# Editing an antibody Fv against the DIX domain of human DVL-1

The surface this antibody covers lies on the DIX domain of human dishevelled homolog DVL-1, a Wnt signalling protein. It spans several β-strands and neighbouring loops, with a mixture of hydrophobic, polar and charged side chains.

Target: MAETKIIYHMDEEETPYLVKLPVAPERVTLADFKNVLSNRPVHAYKFFFKSMDQDFGVVKEEIFDDNAKLPCFNGRVVSWLVLAE

Starting Fv: VH: QVQLVQSGAEVKKPGASVKVSCKASGYTDTDGASHWVRQAPGQGLEWMGYINFGDGETKYHQNFKDRVTMTRDTSISTAYMELSRLRSDDTAVYYCARTAEDDYYSVTFAYWGQGTTVTVSS VL: DIVMSQSPSSLSASVGDRVTITCKSSQSIYDSFDKRNDLAWYQQKPGKSPKLLIYWASTRASGVPDRFSGSGSGTDFTLTISSLQPEDFATYYCQQMYGRLTFGQGTKLEIK

Computed backbone of the complex, before any changes:
């Protein structure tokens, strides 16, 4: 079964979390990620992902669109969830 | 543990292409990326780009994006870097490199291939 | 791209000496999201592949002797070898991974 591992940080927490999604890396979306976080107030957070931008190099990319494919950096999905206020 | 073994030395004429292979052992195909770094004689290190093993996505440094193609064959755990329209200043040692499997944050290369010398001369 | 400037470009030292190599980035490479400086140090001997020494500016990689230490933050970084050994004569490179990956031009450490 195809699988995507995501490491994510909650706001200012020091210890990251690991989740595994039963979705292939080339198809994994923000909706898939939010779905495994059902016990969290995901609507209160902005979602940033480590990414390699063609022009700027390594960046933290904010993803809004639930249907957007998640950025992968160095073959890994690393996210930061930041309280939106 | 992880070992990266590259293809042998190449001698090419200007205008030709070269394809260097990098076979990984002890590394999973669903995780990580294969990076390519070159070093011209007596010079420092220059990052060229990477390819993700999971989704096959590539990211190239702008200096190479028009001439480099990176591919992988997950069935034999092998990454490839092809550089076309070779010039004499492409003479260098080409390394493949990878981060540690449990390192999700840094792009620090814990594993390096032995290097492949490419000489471009007429 | 972020420019990494190493100093000195070369130096001569004796076994047992304390040596310091510096690396300066053209902009801050402190990553506020993961709260780390995106700086690594490598050692390279002639004819050999680079070897990772330090990452996150100050964390020693596995198997690296404790005489190697890294320090610094933001734009100014230092690699220190507290007591130089014969096997430490090599070229040293810093690398940033804050933006598009770039390396310093190298510092050649030679026997006096």
């Amino acid at each position: 079964m195809a699988e995507t591992k995501i490491i994510y940080h909650m706001d200012e927490e020091e210890t990251p979390y690991l989740v595994k999604l039963p979705v292939a890396p080339e198809r994994v979306t923000l909706a898939d990620f939010k779905n495994v976080l059902s016990n969290r107030p995901v609507h209160a957070y902005k979602f940033f992902f480590k990414s390699m931008d063609q022009d700027f190099g390594v960046v933290k990319e904010e993803i809004f669109d639930d249907n957007a494919k998640l950025p992968c950096f160095n073959g890994r999905v690393v996210s930061w969830l930041v309280l939106a206020e | 543990q992880v070992q990266l073994v590259q293809s042998g030395a190449e001698v090419k004429k200007p205008g030709a292409s070269v394809k260097v292979s990098c076979k990984a052992s002890g590394y999973t195909d669903t995780d990580g990326a294969s990076h390519w770094v070159r070093q011209a004689p007596g010079q420092g290190l220059e990052w060229m780009g990477y390819i993700n093993f999971g989704d096959g996505e590539t990211k190239y440094h702008q200096n190479f994006k028009d001439r480099v193609t990176m591919t992988r064959d997950t069935s034999i755990s092998t990454a490839y870097m092809e550089l076309s329209r070779l010039r004499s200043d492409d003479t260098a040692v080409y390394y493949c490199a990878r981060t540690a499997e449990d390192d999700y944050y840094s792009v620090t290369f814990a594993y390096w291939g032995q290097g492949t010398t490419v000489t471009v001369s007429s | 791209d972020i420019v990494m400037s190493q100093s000195p470009s070369s130096l001569s030292a004796s076994v047992g000496d304390r040596v310091t190599i510096t690396c300066k980035s053209s902009q801050s490479i402190y990553d506020s999201f993961d709260k780390r400086n995106d700086l690594a140090w490598y050692q390279q001997k002639p004819g050999k592949s680079p070897k990772l020494l330090i990452y996150w500016a100050s964390t020693r990689a596995s198997g690296v002797p404790d005489r190697f230490s890294g320090s610094g933050s933001g734009t100014d970084f230092t690699l220190t070898i507290s007591s130089l050994q014969p096997e430490d004569f090599a070229t040293y490179y810093c690398q940033q991974m804050y933006g598009r990956l770039t390396f310093g031009q190298g510092t050649k450490l030679e026997i006096k």

All structures here are computed, and each effect on binding is a judgement of a predicted interface, not a measurement. HC and LC mark the binder's heavy and light chains, and residues without a prefix are the target's. Numbering is sequential along each chain, without an antibody scheme. Each design is built on the template, the best design so far.

## Design 1: LC D34→E + LC D38→L

In CDR-L1, LC D34 only grazes K50 and W80, and LC D38 has no lasting target contact. Once these edits are introduced, predicted binding is neither tighter nor weaker, so the starting Fv remains the template.

LC E34 forms salt bridges with K50 and K60 and rests against W80, probably thanks to its extra methylene. LC L38 stays off the target, and HC Y104 loses its hydrogen bond to K5.

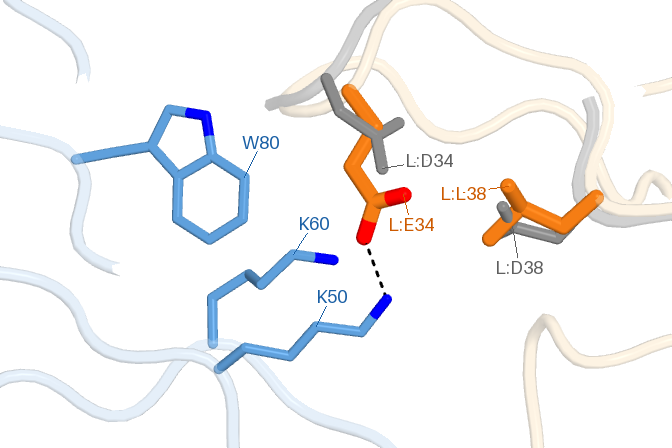
LC D34→E + LC D38→L with K50, K60 and W80; old side chains are gray, new ones orange and target residues blue. Here and below, any dashes link polar atoms that lie close in one sampled model; the text counts only contacts that most of the models share.

## Design 2: HC D31→W + HC D55→Y

HC D31 in CDR-H1 pairs with R76, while HC D55 in CDR-H2 pairs with K69 and touches E26. With both aromatics in place, the target is predicted to be engaged worse than by the template.

Both rings settle against P25 and E26, but the two salt bridges go, as do hydrogen bonds from HC H35 to N74 and HC N52 to G75. The added packing apparently cannot repay these polar losses.

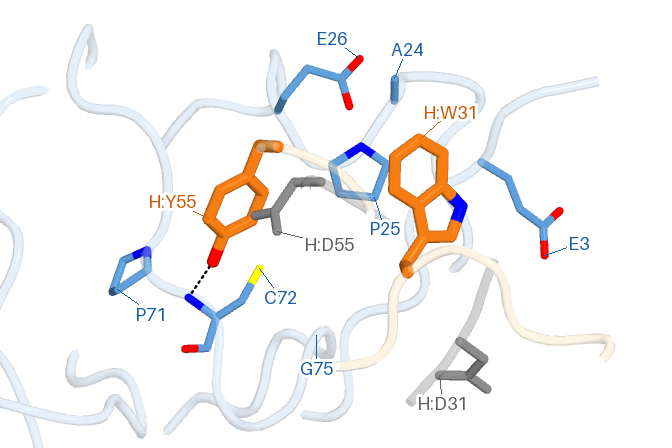
HC D55→Y + HC D31→W, with target residues including A24, P25, E26 and C72.

## Design 3: HC V107→A + LC G99→R

HC V107 in CDR-H3 sits against F73, and LC G99 in CDR-L3 brushes G57 and V58. In this variant, computed recognition of the target is poorer.

LC R99 reaches F56, but HC A107 hardly meets F73, and HC W47 and HC K59 each lose a contact with M52. Alanine may be too small to cover the ring, or arginine may crowd a place suited to glycine.

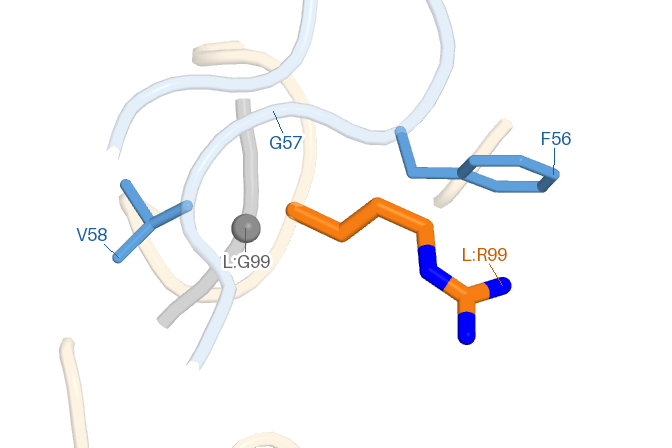
LC G99→R with F56, G57 and V58.

## Design 4: HC A33→Y + HC E101→Y

HC A33 in CDR-H1 lies against N74, and the backbone of HC E101 in CDR-H3 hydrogen-bonds to R76. The variant is predicted to bind the target far worse.

The complex cannot be modelled reliably, so there are no new contacts to read. A tyrosine may not fit where a methyl group meets N74, though either edit could be responsible.

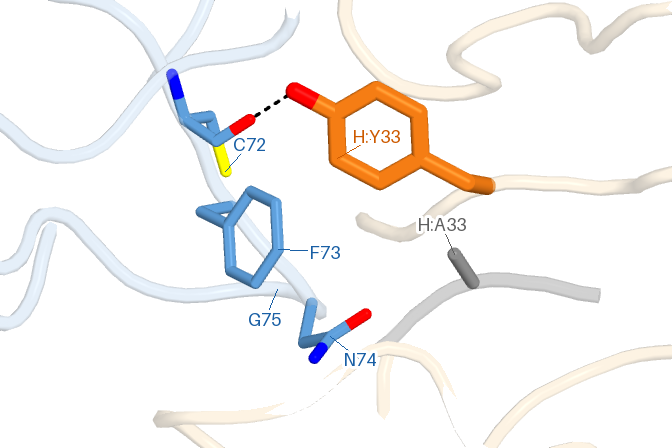
HC A33→Y with C72, F73, N74 and G75.

## Design 5: HC E101→W + LC R100→H

HC E101 holds R76 through its backbone, and LC R100 in CDR-L3 hydrogen-bonds to the backbones of Q54 and D55. This variant's modelled grip is looser than before.

HC W101 keeps the R76 bond, while LC H100 bonds to the D53 and Q54 backbones, and HC W47 leaves M52. The shorter histidine may suit this acidic loop less well than arginine, but the tryptophan could also carry a cost.

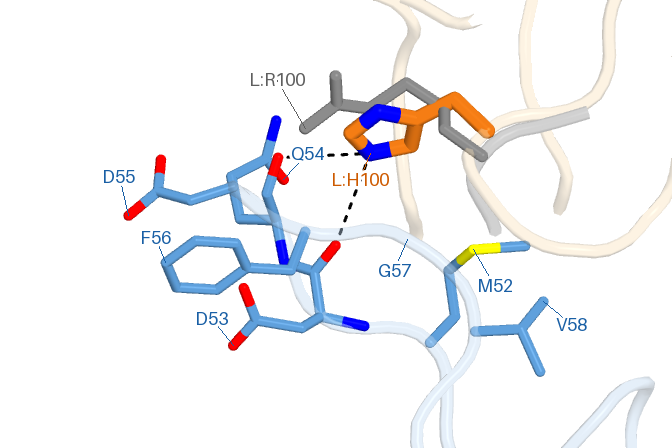
LC R100→H with the target stretch from M52 to V58.

## Design 6: HC A110→E + LC D34→E

HC A110 in CDR-H3 makes no regular target contact, and LC D34 just skims K50 and W80. Predicted engagement intensifies, and this design becomes the template.

LC E34 again bridges K50 and K60 beside W80, and LC G99 gains a backbone hydrogen bond with V58. HC E110 remains off the target. Because the same salt bridges bring no net gain in design 1, either HC E110 helps indirectly or LC L38 cancels a benefit there.

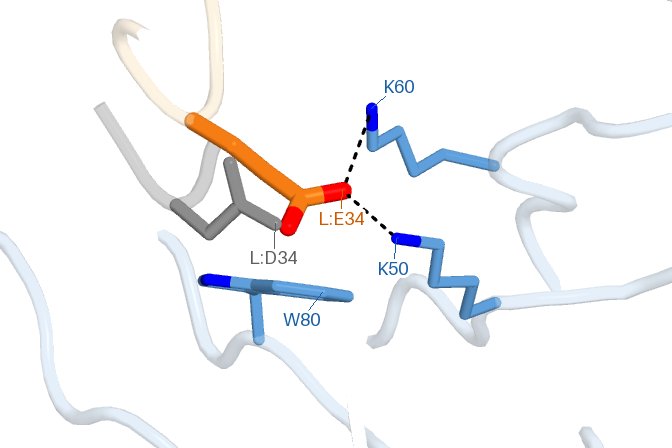
LC D34→E with K50, K60 and W80.

## Design 7: HC G32→R + HC T58→L

HC G32 in CDR-H1 lightly touches N74, G75 and R76, and HC T58 in CDR-H2 grazes Q54. Once both are replaced, the binder is expected to be neither tighter nor weaker, and the template stays.

HC R32 only brushes N74, and HC L58 finds no partner. Both side chains seem to contribute little to the interface.

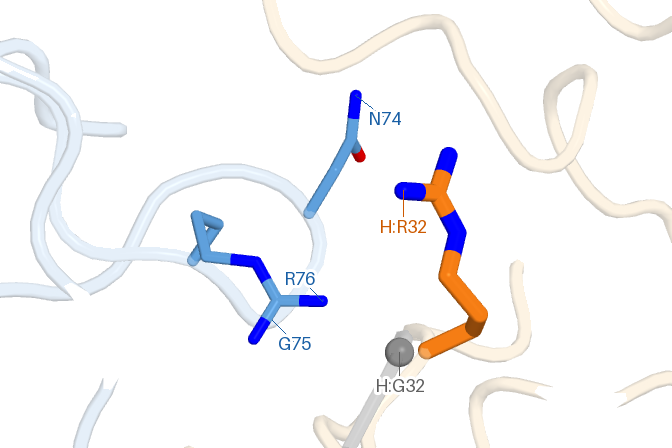
HC G32→R with N74, G75 and R76.

## Design 8: HC Y104→E + LC E34→F

HC Y104 in CDR-H3 leans on I7 and R76, while LC E34 holds K50 and K60. With these edits in place, modelled engagement is far worse than the template's.

The binder shifts on the target. HC E104 pairs with K5, LC F34 merely skims I7 and H9, and HC Y105 loses its bond to H9. Losing aromatic packing and both lysine bridges together probably outweighs the new ion pair.

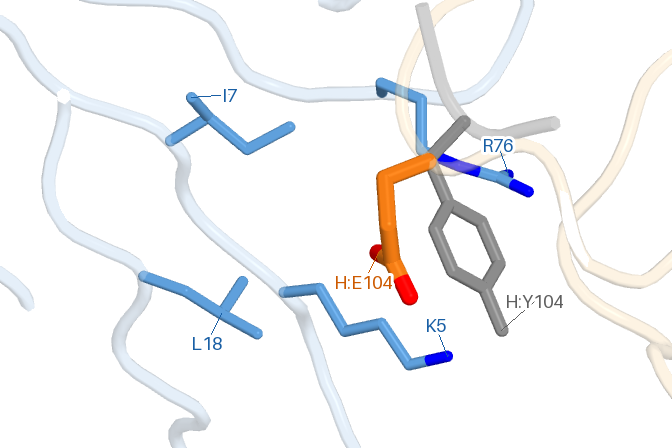
HC Y104→E with K5, I7, L18 and R76, the old binder laid onto the new pose.

## Design 9: HC Y104→D + HC Y105→D

HC Y104 covers I7 and R76. Its neighbour HC Y105 lies against H9, V78 and W80 and hydrogen-bonds to H9. In the double aspartate variant, predicted recognition is poorer.

HC D104 still touches I7 and R76, but HC D105 retains only a backbone bond to K50. A short, charged side chain is likely a poor substitute for a ring on this largely hydrophobic patch.

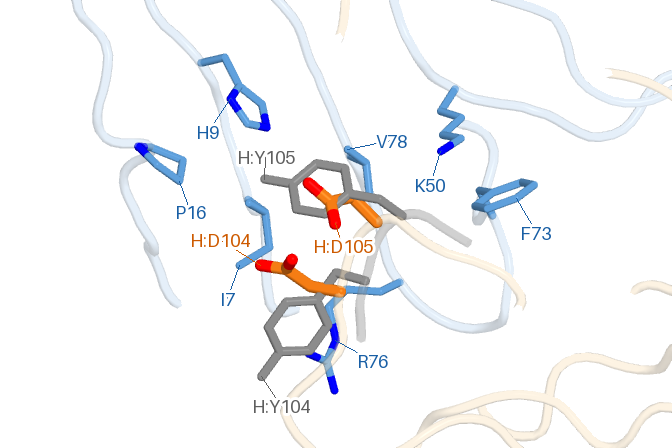
HC Y105→D + HC Y104→D, with target residues including I7, H9, K50, R76 and V78.

## Design 10: HC T99→S + LC F33→Y

HC T99 in CDR-H3 has a glancing contact with N74, and LC F33 in CDR-L1 rests on K60 and W80. The variant is computed to bind about as well, so neither edit is kept.

HC S99 hydrogen-bonds to N74, and LC Y33 preserves the ring's packing. These conservative swaps appear to retain the chemistry that matters.

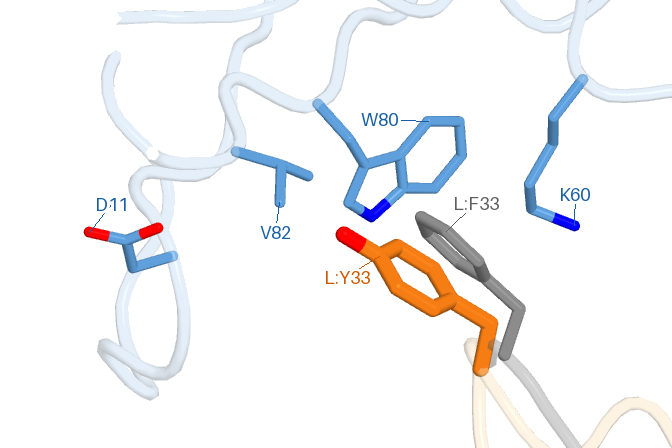
LC F33→Y with D11, K60, W80 and V82.

## Design 11: HC H35→F + HC T99→Y

HC H35 in CDR-H1 hydrogen-bonds to N74, which HC T99 also brushes. The variant's predicted grip is looser than before.

HC F35 meets M52, and HC Y99 lies against F73 and N74, but HC D55 loses its K69 salt bridge and nearby packing. Phenylalanine cannot replace the histidine's hydrogen bond, and the added bulk may disturb CDR-H2.

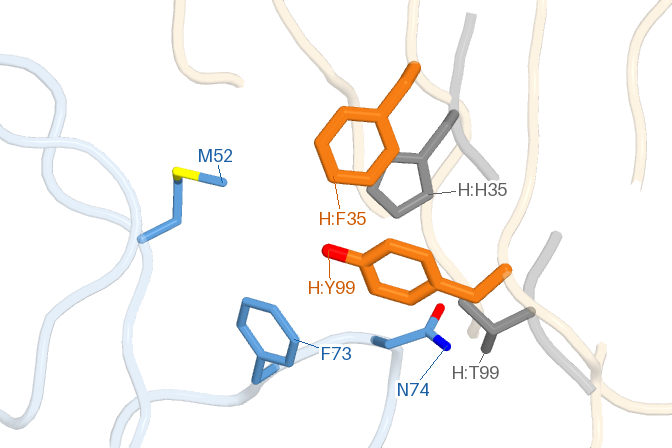
HC T99→Y + HC H35→F with M52, F73 and N74.

## Design 12: LC I29→V + LC M97→D

LC I29 in CDR-L1 has no persistent target contact, and LC M97 in CDR-L3 only grazes V58. Computed engagement strengthens, and both edits join the template.

LC V29 and LC D97 touch the target no more than their predecessors. Elsewhere, HC Y104 gains a hydrogen bond to R76 and HC D55 leaves P25. An indirect effect on loop shape is possible, but the contacts do not settle the cause.

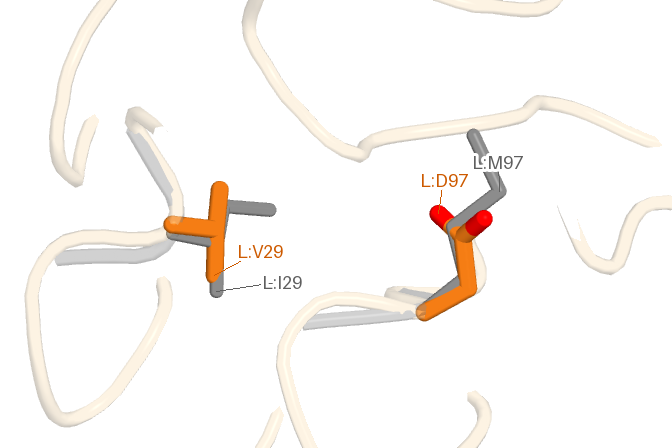
LC M97→D + LC I29→V, with no target residue close enough to draw.

## Design 13: HC D31→L

In the current template, HC D31 only skims G75. Once leucine is introduced, predicted binding is neither tighter nor weaker, and the edit is dropped.

HC L31 lightly touches E3, P25 and G75, and HC Y104 loses its hydrogen bond to R76. The aspartate no longer has its original salt bridge in this template, which may explain why it is dispensable.

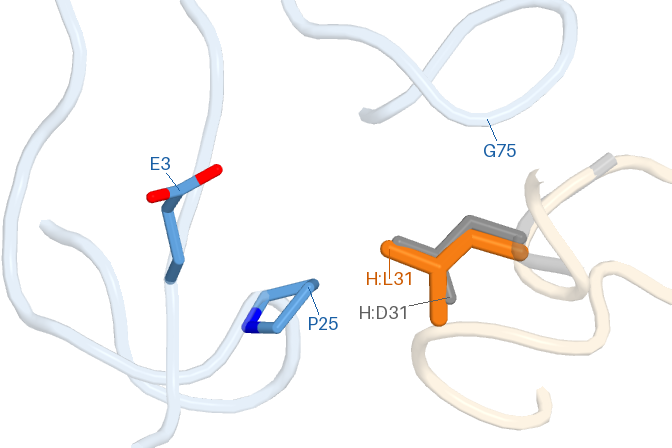
HC D31→L with E3, P25 and G75.

## Design 14: HC N52→L

HC N52 in CDR-H2 now hydrogen-bonds to the backbone of C72. With leucine in place, the target is predicted to be engaged slightly better, and this becomes the template.

HC L52 makes no consistent target contact, and HC D55 and HC T99 lose some packing. The small gain belongs to this edit, but the contacts do not explain it.

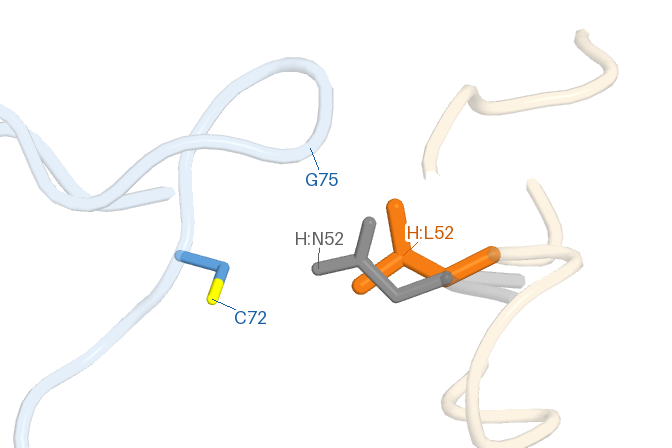
HC N52→L with C72 and G75.

## Design 15: HC K59→Q + HC D103→T

HC K59 in CDR-H2 lies along M52 and Q54 and hydrogen-bonds to the M52 backbone. The backbone of HC D103 in CDR-H3 bonds to N74. In this variant, modelled recognition is poorer.

HC Q59 keeps the packing but bonds to Q54 instead, and the HC T103 backbone switches to R76. HC Y50 leaves M52, and HC Y104 leaves N74. The exchanged bonds may seat the binder less snugly, though the two effects cannot be separated.

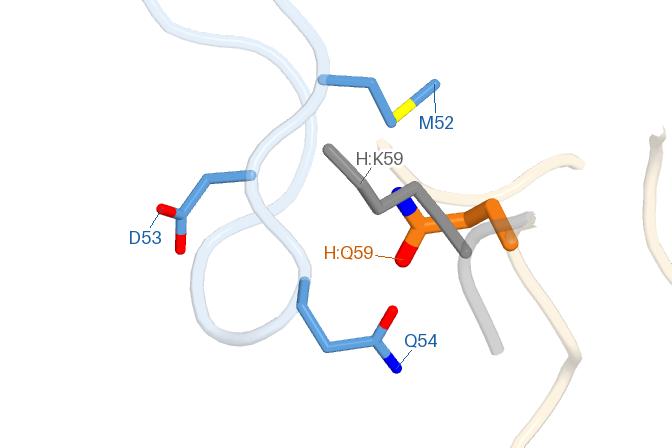
HC K59→Q with M52, D53 and Q54.

## Design 16: HC T99→M + LC E34→F

HC T99 scarcely reaches N74, while LC E34 bridges K50 and K60 and rests on W80. The variant is predicted to bind the target far worse.

No trustworthy arrangement of the complex emerges. Both designs containing LC F34 suffer a large predicted drop, which points to the lost lysine bridges, although each also carries another edit.

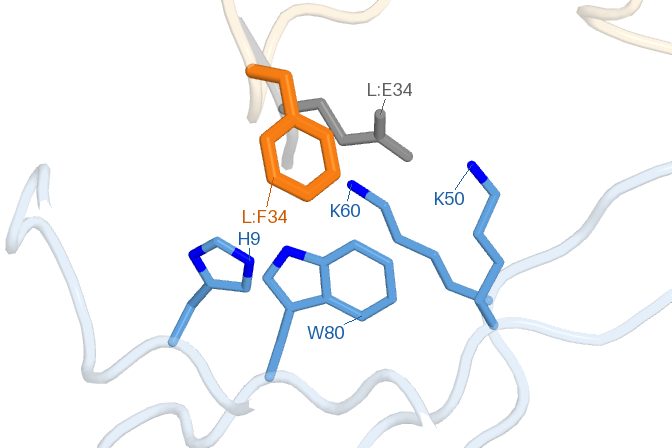
LC E34→F with H9, K50, K60 and W80.

## The resulting Fv and what the target wants

The best overall is design 14, carrying HC N52→L + HC A110→E + LC I29→V + LC D34→E + LC M97→D. It is predicted to bind far better than the starting Fv, with moderate confidence in the modelled interface.

Final Fv: VH: QVQLVQSGAEVKKPGASVKVSCKASGYTDTDGASHWVRQAPGQGLEWMGYILFGDGETKYHQNFKDRVTMTRDTSISTAYMELSRLRSDDTAVYYCARTAEDDYYSVTFEYWGQGTTVTVSS VL: DIVMSQSPSSLSASVGDRVTITCKSSQSVYDSFEKRNDLAWYQQKPGKSPKLLIYWASTRASGVPDRFSGSGSGTDFTLTISSLQPEDFATYYCQQDYGRLTFGQGTKLEIK

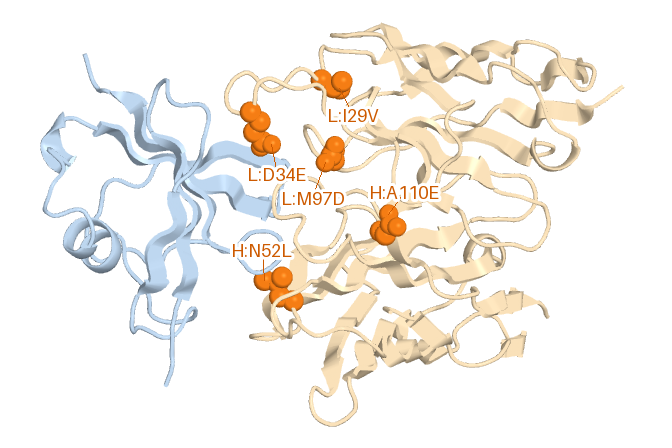
The whole final complex, with the target pale blue, the binder pale orange and side chains that differ from the start as orange spheres.

On the strands, the predictions favor an acid long enough to reach both K50 and K60, as LC E34 does. They also favor rings around it: LC F33 or a tyrosine against W80, HC Y104 over I7 and R76, and HC Y105 over H9, V78 and W80.

Around F73 and N74, they favor keeping hydrophobic HC V107, polar HC H35 and small side chains at HC 33 and HC 99. Along M52 to V58, they favor HC K59, LC G99 and LC R100, all of which hydrogen-bond to the target's backbone.

The changes to avoid are added bulk beside N74, acids in place of the two CDR-H3 tyrosines, and phenylalanine at LC 34. Most of these lessons come from paired edits, so they are inferences about individual positions. Residues with little or no target contact also deserve attention, since some predicted gains arise there.